# Design review: a nanobody against ubiquitin-conjugating enzyme E2 G2

The surface that this nanobody covered on ubiquitin-conjugating enzyme E2 G2 ran across a β-sheet to the end of the C-terminal helix. Its middle was largely hydrophobic, and several acidic side chains lay around its rim. All structures and outcomes here were computed rather than measured, so real binding may differ.

Target sequence: MAGTALKRLMAEYKQLTLNPPEGIVAGPMNEENFFEWEALIMGPEDTCFEFGVFPAILSFPLDYPLSPPKMRFTCEMFHPNIYPDGRVCISILHAPGDDPMGYESSAERWSPVQSVEKILLSVVSMLAEPNDESGANVDASKMWRDDREQFYKIAKQIVQKSLGL

Starting nanobody sequence: EVQLVESGGGLVQPGRSLTLSCAASGFTSRLNPMGWYRQAPGKQRELVALINKGRTDYADSVKGRFTISRDNAKNSIYLQMNSLRPEDTALYYCAKYVILRVGGRFIPTTYWGQGTQVTVSS

Predicted starting complex, target first:
């Protein structure tokens, strides 16, 4: 299990290095532990998160890719699908039998053919199009529904904080 | 190492225009955001304008009067400042946001220039 997981993570890291997606950099935090990665996710263009640089940690289980990693932003975030402590709550991070938020049946779930790249692209998509149906951050979900202007104002503050302002 | 050199500041009368320039050296990456900040005496440094891949954002106080632009061939950004007001008086800094990879960590780092003074007075 662990040896299979390690070979898979090394292959995925090589792929991300050779063909990096736009606005994403990711890799293991050190050479001695491929089960802990850091990612930097840039705010999608033409969105309220534009210009932001958002660090996150991915923690991989020993049975990867059978089980998905956990993902947590290590910077302040304000988003319906991100818990206040930074944990990311989207359907691709949950296997079909693990549905804590009652994700829609059409939402893409984790399976062994998914990848770190697919997770990171899904997170970029989440930032571009917030979905208030999973209320990981109740205040952000409510504000996205009821006061979109205030949501954008706070998102711009989050962007500035991510740049060290 | 990144070096940022601002130029184009000076003393001007209200209502006039200035163009600031910032030349970056030490690397040629076009993927990192750049911006202009300003600091008036006794005040905190504040954002004026940001640019990344042709997309821009401005502080409310300068929208419609200031324009940021980028020349990737010269590795430079510019700030066109029109309809200058006394409250625009400040030391203007160029900034570049860089992601460093040190020991497997991604470290967002901001490089600053030394600044160019803009003084708007009668």
């Amino acid at each position: 299990m662990a040896g299979t997981a390690l070979k898979r993570l090394m292959a995925e890291y090589k792929q991300l290095t050779l063909n990096p997606p736009e606005g994403i950099v990711a890799g293991p935090m050190n050479e001695e532990n491929f089960f802990e990665w850091e990612a930097l996710i840039m705010g999608p263009e033409d969105t309220c998160f534009e210009f932001g640089v958002f660090p996150a940690i991915l923690s991989f289980p020993l049975d990867y890719p059978l089980s998905p990693p956990k993902m947590r932003f290590t910077c302040e975030m304000f988003h319906p699908n991100i818990y206040p402590d930074g944990r990311v709550c989207i359907s691709i991070l949950h296997a079909p039998g693990d549905d804590p938020m009652g994700y829609e049946s059409s939402a893409e779930r984790w399976s062994p053919v998914q990848s770190v790249e697919k997770i990171l692209l899904s997170v970029v998509s989440m930032l571009a199009e917030p979905n208030d149906e999973s209320g990981a951050n109740v205040d952000a979900s409510k504000m996205w529904r009821d006061d979109r202007e205030q949501f954008y104002k706070i998102a711009k503050q989050i962007v500035q904080k991510s740049l060290g302002l | 190492e990144v070096q940022l050199v601002e130029s184009g500041g000076g003393l001007v009368q209200p209502g006039r225009s200035l163009t600031l320039s910032c030349a970056a050296s030490g690397f040629t990456s076009r993927l990192n955001p750049m911006g202009w900040y300003r600091q008036a005496p006794g005040k905190q440094r504040e954002l004026v304008a940001l640019i990344n891949k042709g997309r821009t954002d401005y502080a409310d106080s300068v929208k419609g009067r200031f324009t940021i632009s980028r020349d990737n061939a010269k590795n430079s950004i510019y700030l066109q400042m029109n309809s200058l007001r006394p409250e625009d008086t400040a030391l203007y800094y160029c900034a570049k946001y860089v992601i460093l990879r040190v020991g497997g960590r991604f470290i967002p780092t901001t490089y600053w220039g030394q600044g160019t003074q803009v003084t708007v007075s009668s």

Numbering is sequential along each chain and follows no antibody scheme.

In the starting model, the binder's CDR2 loop surrounded target Phe51 and formed salt bridges with target Glu22, Asp46, Glu50 and Lys156. CDR3 lay over the target's strand residues Val25, Ala26, Glu38 and Leu40 and also reached its Tyr13, Met29 and Leu163. The binder's framework residue Tyr37 met target Leu165. Each trial changed the best design so far, called the parent.

## Trial 1: P33L+N52H

P33L+N52H was predicted to be helpful and was carried forward. In the binder's CDR1, Pro33 had made no consistent contact, whereas Leu33 reached target Phe51 and Leu163. In CDR2, His52 kept the contact that Asn52 had with target Phe51 and added target Met42. The larger side chains probably covered more of this hydrophobic patch, although the trial did not separate their contributions.

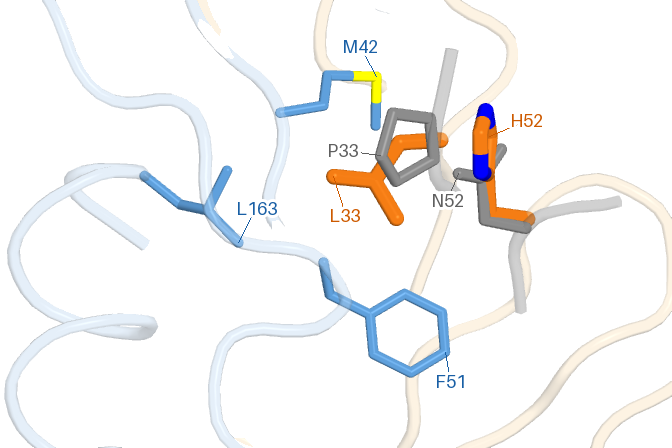
P33L and N52H beside target Met42, Phe51 and Leu163, with old side chains in gray, new ones in orange and target residues in blue. Throughout, dashed lines are the polar contacts of just the one model drawn; a bond that most other predictions lack is treated as absent in the text.

## Trial 2: R101F+R105Q

With R101F+R105Q, computed binding went down, and the parent was retained. In CDR3, binder Arg105 had rested against target Met29 and formed a salt bridge with target Glu38. Neutral glutamine kept only the methionine contact. Binder Phe101 merely grazed target Tyr13, as the arginine had in the parent. The lost charge pair was the most evident explanation, but a cost at position 101 could not be excluded.

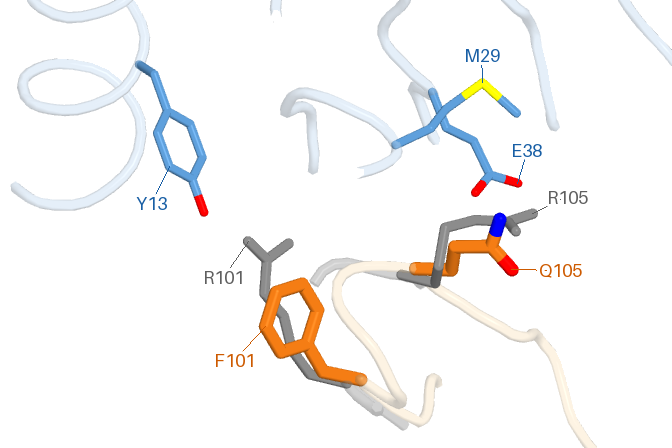
R101F and R105Q with target Tyr13, Met29 and Glu38.

## Trial 3: R55G+R105Y

The R55G+R105Y variant was predicted to bind far worse and was discarded. It could not be placed reliably on the target, so its contacts were unknown. In the parent, Arg55 of CDR2 had lain along the target's acidic loop of Glu45, Asp46 and Glu50, forming salt bridges with the latter two, while binder Arg105 paired with target Glu38. Removing both positive charges plausibly loosened the binder at separate parts of the rim, and glycine may also have made CDR2 more flexible.

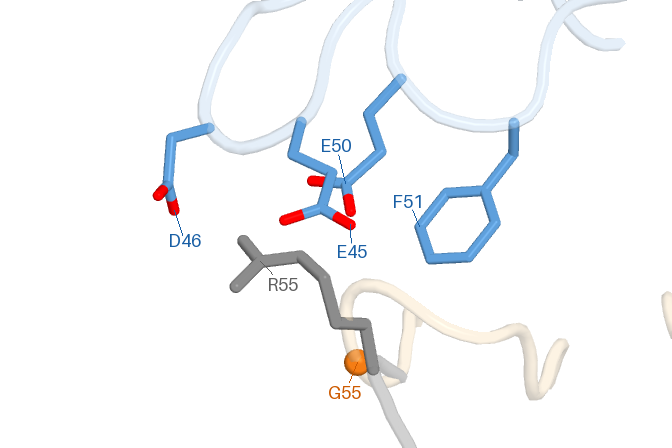
R55G, with the variant laid onto the parent's pose, near target Glu45, Asp46, Glu50 and Phe51.

## Trial 4: I51W+H52L+R101W

I51W+H52L+R101W was predicted to be very harmful, and the parent stood. No trustworthy arrangement of the complex emerged. Beforehand, binder His52 had touched target Met42 and Phe51, while binder Ile51 and Arg101 had only brushed target Phe51 and Tyr13, respectively. Position 51 of a nanobody usually faces its own core, so tryptophan there might have distorted CDR2. The contacts could not establish which change was responsible.

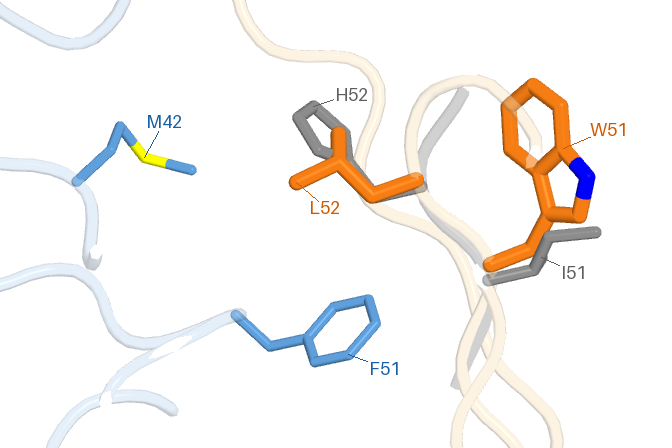
I51W and H52L with target Met42 and Phe51.

## Trial 5: I107R+P108F

Computed binding went up with I107R+P108F, and this variant became the parent. In CDR3, binder Pro108 had touched only target Leu40. Phenylalanine kept that contact and extended to target Val53 and Leu163, spanning hydrophobic residues of the sheet and the helix. Nearby, binder Leu50 gained a contact with target Leu163 as binder Leu33 lost one.

Binder residue 107 had no lasting contact as either isoleucine or arginine. The ring's longer reach was therefore the likelier cause, though it was not tested alone.

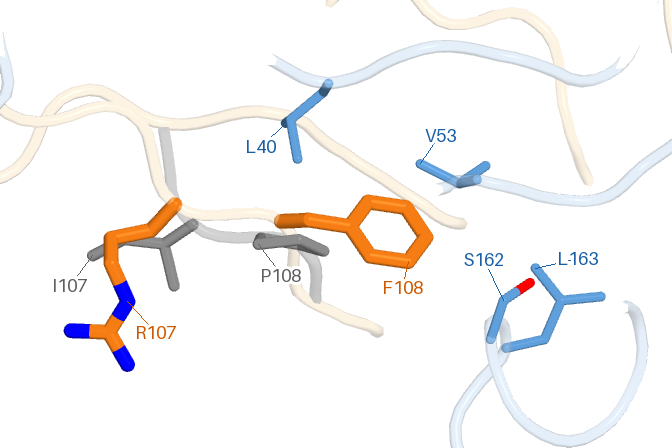
I107R and P108F with target Leu40, Val53, Ser162 and Leu163.

## Trial 6: T28K+F108M

The design carrying T28K+F108M was predicted to bind better, and both changes were kept. Binder Met108 stayed against target Val53 and Leu163 but gave up the phenylalanine's contact with target Leu40. Residue 28, in CDR1, did not steadily engage the target before or after. The contacts did not explain the gain. A flexible side chain may have fitted comfortably, or the added positive charge may have suited the acidic rim from a distance.

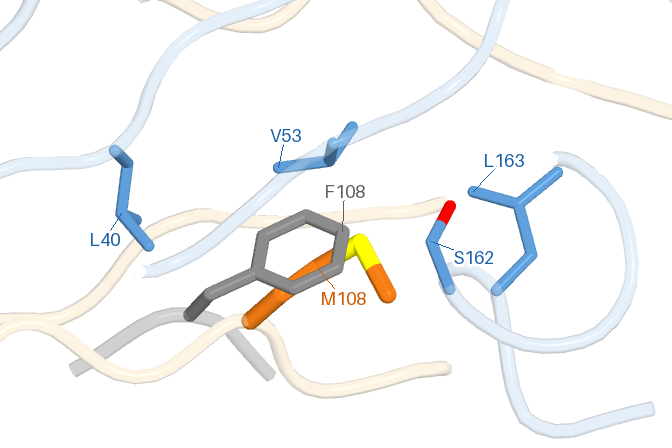
F108M with target Leu40, Val53, Ser162 and Leu163.

## Trial 7: D57N+I99T

D57N+I99T sent computed binding sharply down and was rejected. Both binder residues kept their partners, Asn57 in CDR2 with target Phe51 and Thr99 in CDR3 with target Leu40. Elsewhere, binder Tyr58 lost a backbone hydrogen bond to target Lys156 and binder Leu50 left target Leu163, although binder Leu33 gained target Phe51.

Neutralizing Asp57 may have weakened attraction to target Lys156, its salt-bridge partner in the starting design, though not in this parent. Threonine also offered target Leu40 a smaller, more polar surface. Neither inference clearly accounted for so large a drop.

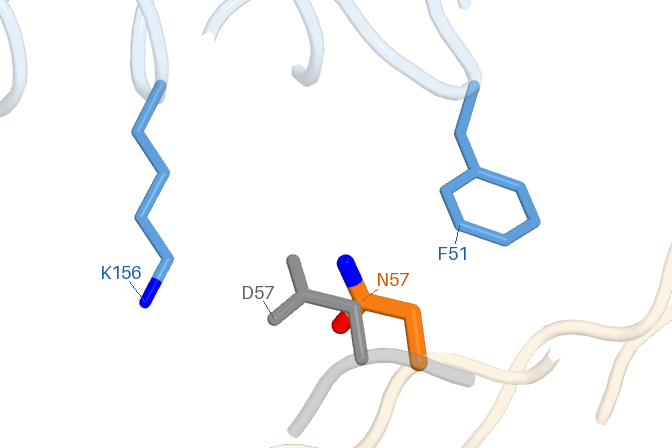
D57N with target Phe51 and Lys156.

## Trial 8: Y97F+M108P

Y97F+M108P was predicted to be harmful, so the parent remained. Restoring proline at binder position 108 recovered target Leu40 and kept target Val53, but lost target Leu163. Also in CDR3, Phe97 met that leucine just as the tyrosine had.

New hydrogen bonds joined binder Tyr37 to target Gln160 and binder Thr110 to the backbone of target Leu163. However, binder Leu50 lost its contact with that leucine, and binder Tyr58 lost its bond to target Lys156. Thinner hydrophobic cover at the end of the helix may have outweighed the gains.

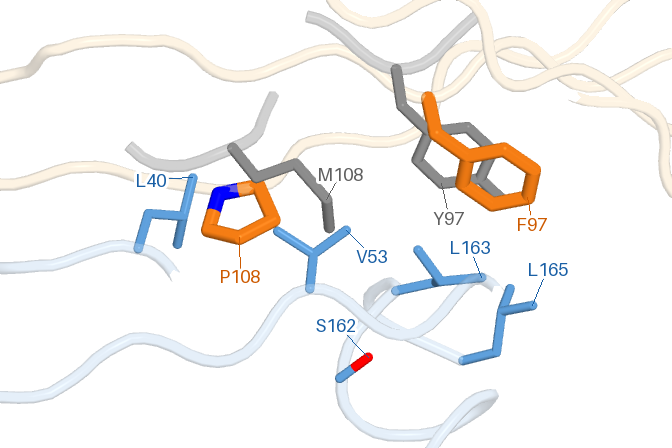
Y97F and M108P with target Leu40, Val53, Ser162, Leu163 and Leu165.

## Trial 9: L31E+R105Y

The L31E+R105Y variant was predicted to bind worse and was not kept. In CDR1, binder Leu31 had leaned on target Met42, but glutamate found no stable partner. Binder Tyr105 stayed beside target Met29 without the arginine's salt bridge to target Glu38, and binder Arg55 sat less closely against target Asp46. Each change removed a chemically well-matched pairing, one hydrophobic and one ionic, so either could have contributed.

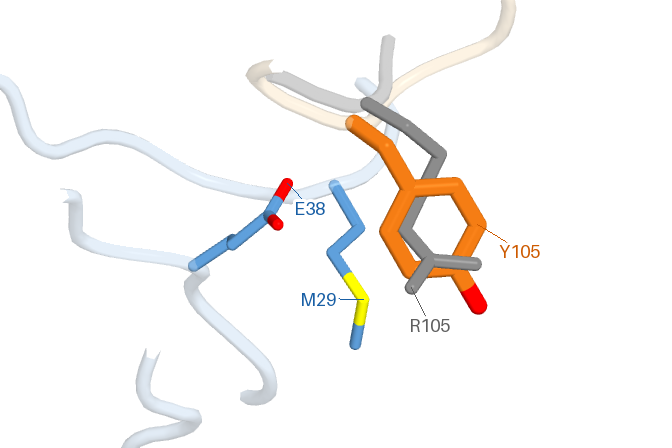
R105Y with target Met29 and Glu38.

## Trial 10: D57A+R101L+M108W

Computed binding fell steeply with D57A+R101L+M108W, leaving the parent in place. In that parent, binder Arg101 had hydrogen-bonded to target Tyr13 and the backbone of target Pro28. Leucine's side chain could make neither bond and held no regular contact.

Binder Ala57 still touched target Phe51, but the neighboring bond from binder Tyr58 to target Lys156 disappeared. Binder Trp108 met target Val53 and Leu163 as methionine had. The lost polar interactions were a plausible cause, perhaps compounded by the bulk of tryptophan.

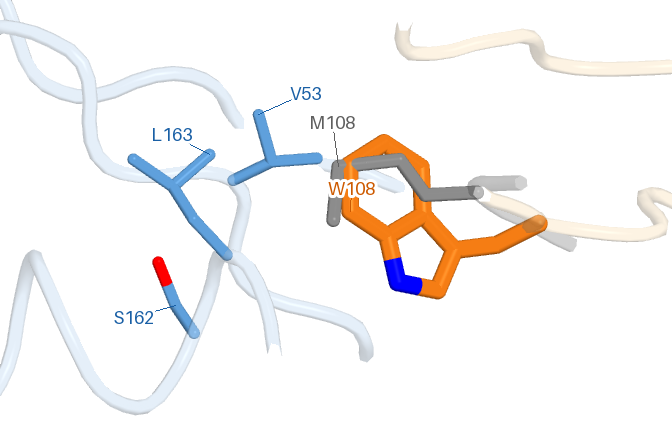
M108W with target Val53, Ser162 and Leu163.

## Trial 11: H52V+M108E

H52V+M108E was predicted to be strongly harmful and was dropped. The model gave no dependable placement, leaving only the parent's contacts to interpret. Binder Met108 had sat against target Val53 and Leu163, where a glutamate would probably have had to shed water with no opposite charge to compensate. At binder position 52, short, branched valine may have fitted target Met42 and Phe51 less well than histidine.

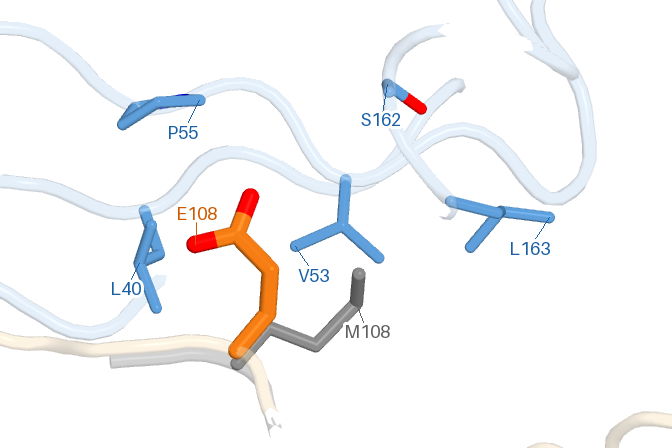
M108E with target Leu40, Val53, Pro55, Ser162 and Leu163.

## Trial 12: L33M+K53N+D57Y

L33M+K53N+D57Y was predicted to be harmless but offered no clear gain, so the parent was kept. Binder Met33 touched target Phe51 as well as target Leu163, the leucine's only partner in this parent. In CDR2, Asn53 lost the lysine's salt bridge to target Glu22, while Tyr57 remained against target Phe51. Added hydrophobic contact may have offset the missing charge pair.

The contacts of binder Leu50 with target Leu163 and binder Tyr58 with target Lys156 also vanished, suggesting that their loss alone did not explain the earlier declines.

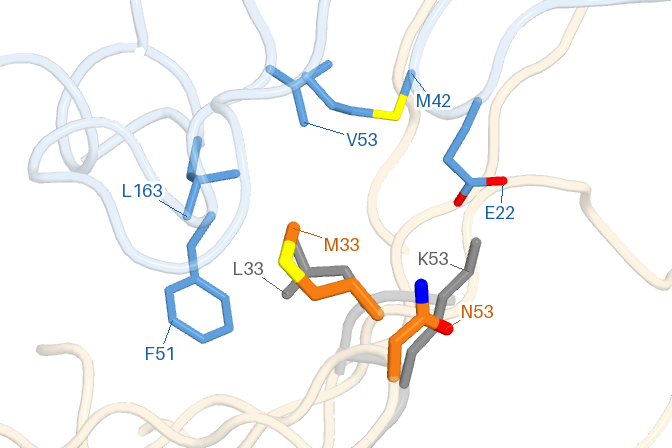
L33M and K53N with target Glu22, Met42, Phe51, Val53 and Leu163.

## Trial 13: H52N+Y97H+F106W

With H52N+Y97H+F106W, the nanobody was predicted to bind better and became the new parent. Binder residue 52, asparagine once more, kept target Phe51 but released target Met42. Binder Ile99 picked up that methionine, and binder Leu33 regained target Phe51. Binder His97 preserved the contact with target Leu163.

In CDR3, Trp106 retained target Val25 and the backbone hydrogen bond to target Glu38, but lost the phenylalanine's packing against target Ala26, Glu38 and Leu40. Binder Arg101 also lost its bond to target Pro28. The changed residues' own contacts did not explain the improvement, which may have come from their neighbors settling differently.

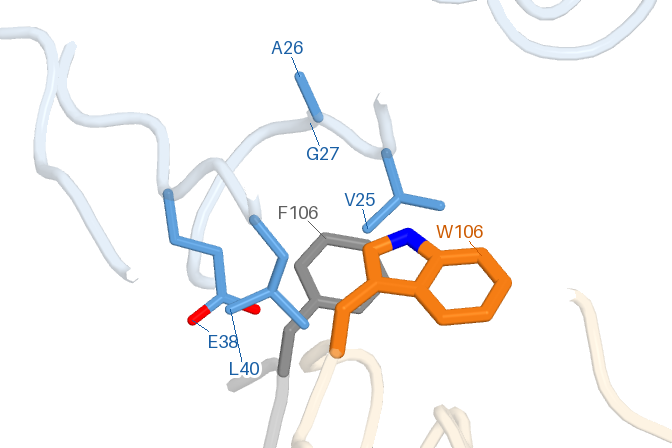
F106W with target Val25, Ala26, Gly27, Glu38 and Leu40.

## Trial 14: K53R+R55S

K53R+R55S lowered computed binding and was set aside. Binder Arg53 maintained the salt bridge to target Glu22. Binder Ser55 hydrogen-bonded to target Glu45 and Glu50 and touched target Phe51, but the arginine's salt bridges to target Asp46 and Glu50 were gone. Together with trial 3, this suggested that the acidic loop preferred a long, positively charged partner to a small neutral one.

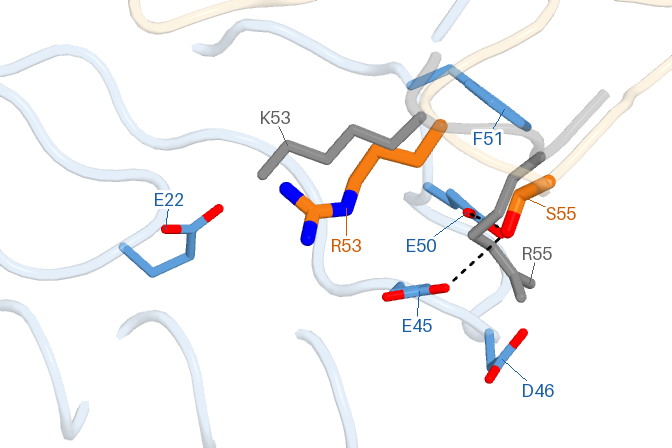
K53R and R55S with target Glu22, Glu45, Asp46, Glu50 and Phe51.

## Trial 15: M108F+T109I

M108F+T109I was predicted to be helpful and was adopted. Binder Phe108 touched target Val53 and Leu163 as methionine had, and its CDR3 neighbor at 109 had no persistent contact in either form. Binder Trp106 gained target Ala26.

Trial 6 had improved with the opposite exchange at position 108, so neither methionine nor phenylalanine was shown to be inherently superior. The accompanying changes may have mattered, with Ile109 perhaps influencing the shape of the loop.

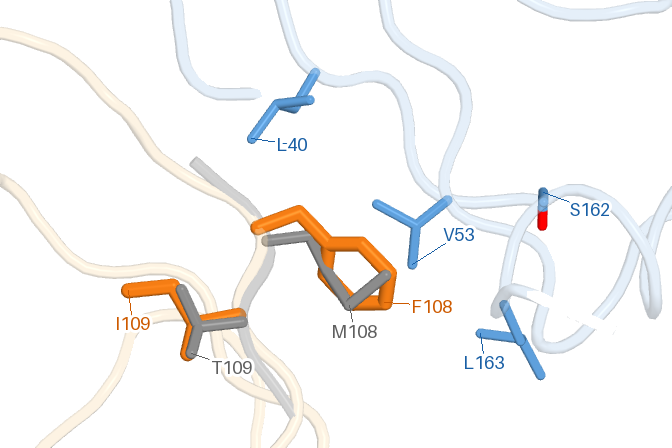
M108F and T109I with target Leu40, Val53, Ser162 and Leu163.

## The resulting design and what the target favored

The design from trial 15 was the best overall and was predicted to bind far better than the start, with a confidently modelled interface. Its net changes were T28K+P33L+Y97H+F106W+I107R+P108F+T109I.

Final nanobody sequence: EVQLVESGGGLVQPGRSLTLSCAASGFKSRLNLMGWYRQAPGKQRELVALINKGRTDYADSVKGRFTISRDNAKNSIYLQMNSLRPEDTALYYCAKHVILRVGGRWRFITYWGQGTQVTVSS

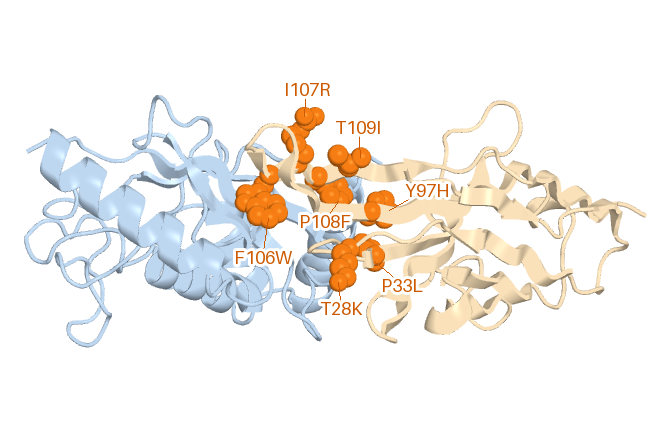
The whole final complex, with the target in pale blue, the binder in pale orange and side chains that differ from the start as orange spheres.

Every trial combined changes, so preferences at single positions remained inferences. At the center, the predictions favored hydrophobic cover: binder Leu33 and Leu50 over target Phe51 and Leu163, binder Leu31 and Ile99 around target Met42, and phenylalanine or methionine at binder position 108 against target Val53 and Leu163. Aromatic residues at binder positions 97 and 106 bordered this patch, and either asparagine or histidine served at 52.

At the rim, the predictions favored arginine at binder position 55 for the target's acidic loop, at 105 for target Glu38 and at 101 for target Tyr13. The salt bridge from binder Lys53 appeared more negotiable. Binder Arg30, against the target's stretch from Pro20 to Val25, and the framework contacts of Tyr37, Leu47 and Asp60 went untested.

The predictions argued against replacing the binder's arginines at 55, 101 and 105 with neutral residues, putting glutamate at 31 or 108, and returning to proline at 108. Leucine or valine at 52, asparagine or alanine at 57, threonine at 99 and tryptophan at 51 or 108 appeared only in variants predicted to bind far worse. Overall, the predictions favored a binder that kept its center hydrophobic and met the acidic rim with long, positively charged side chains.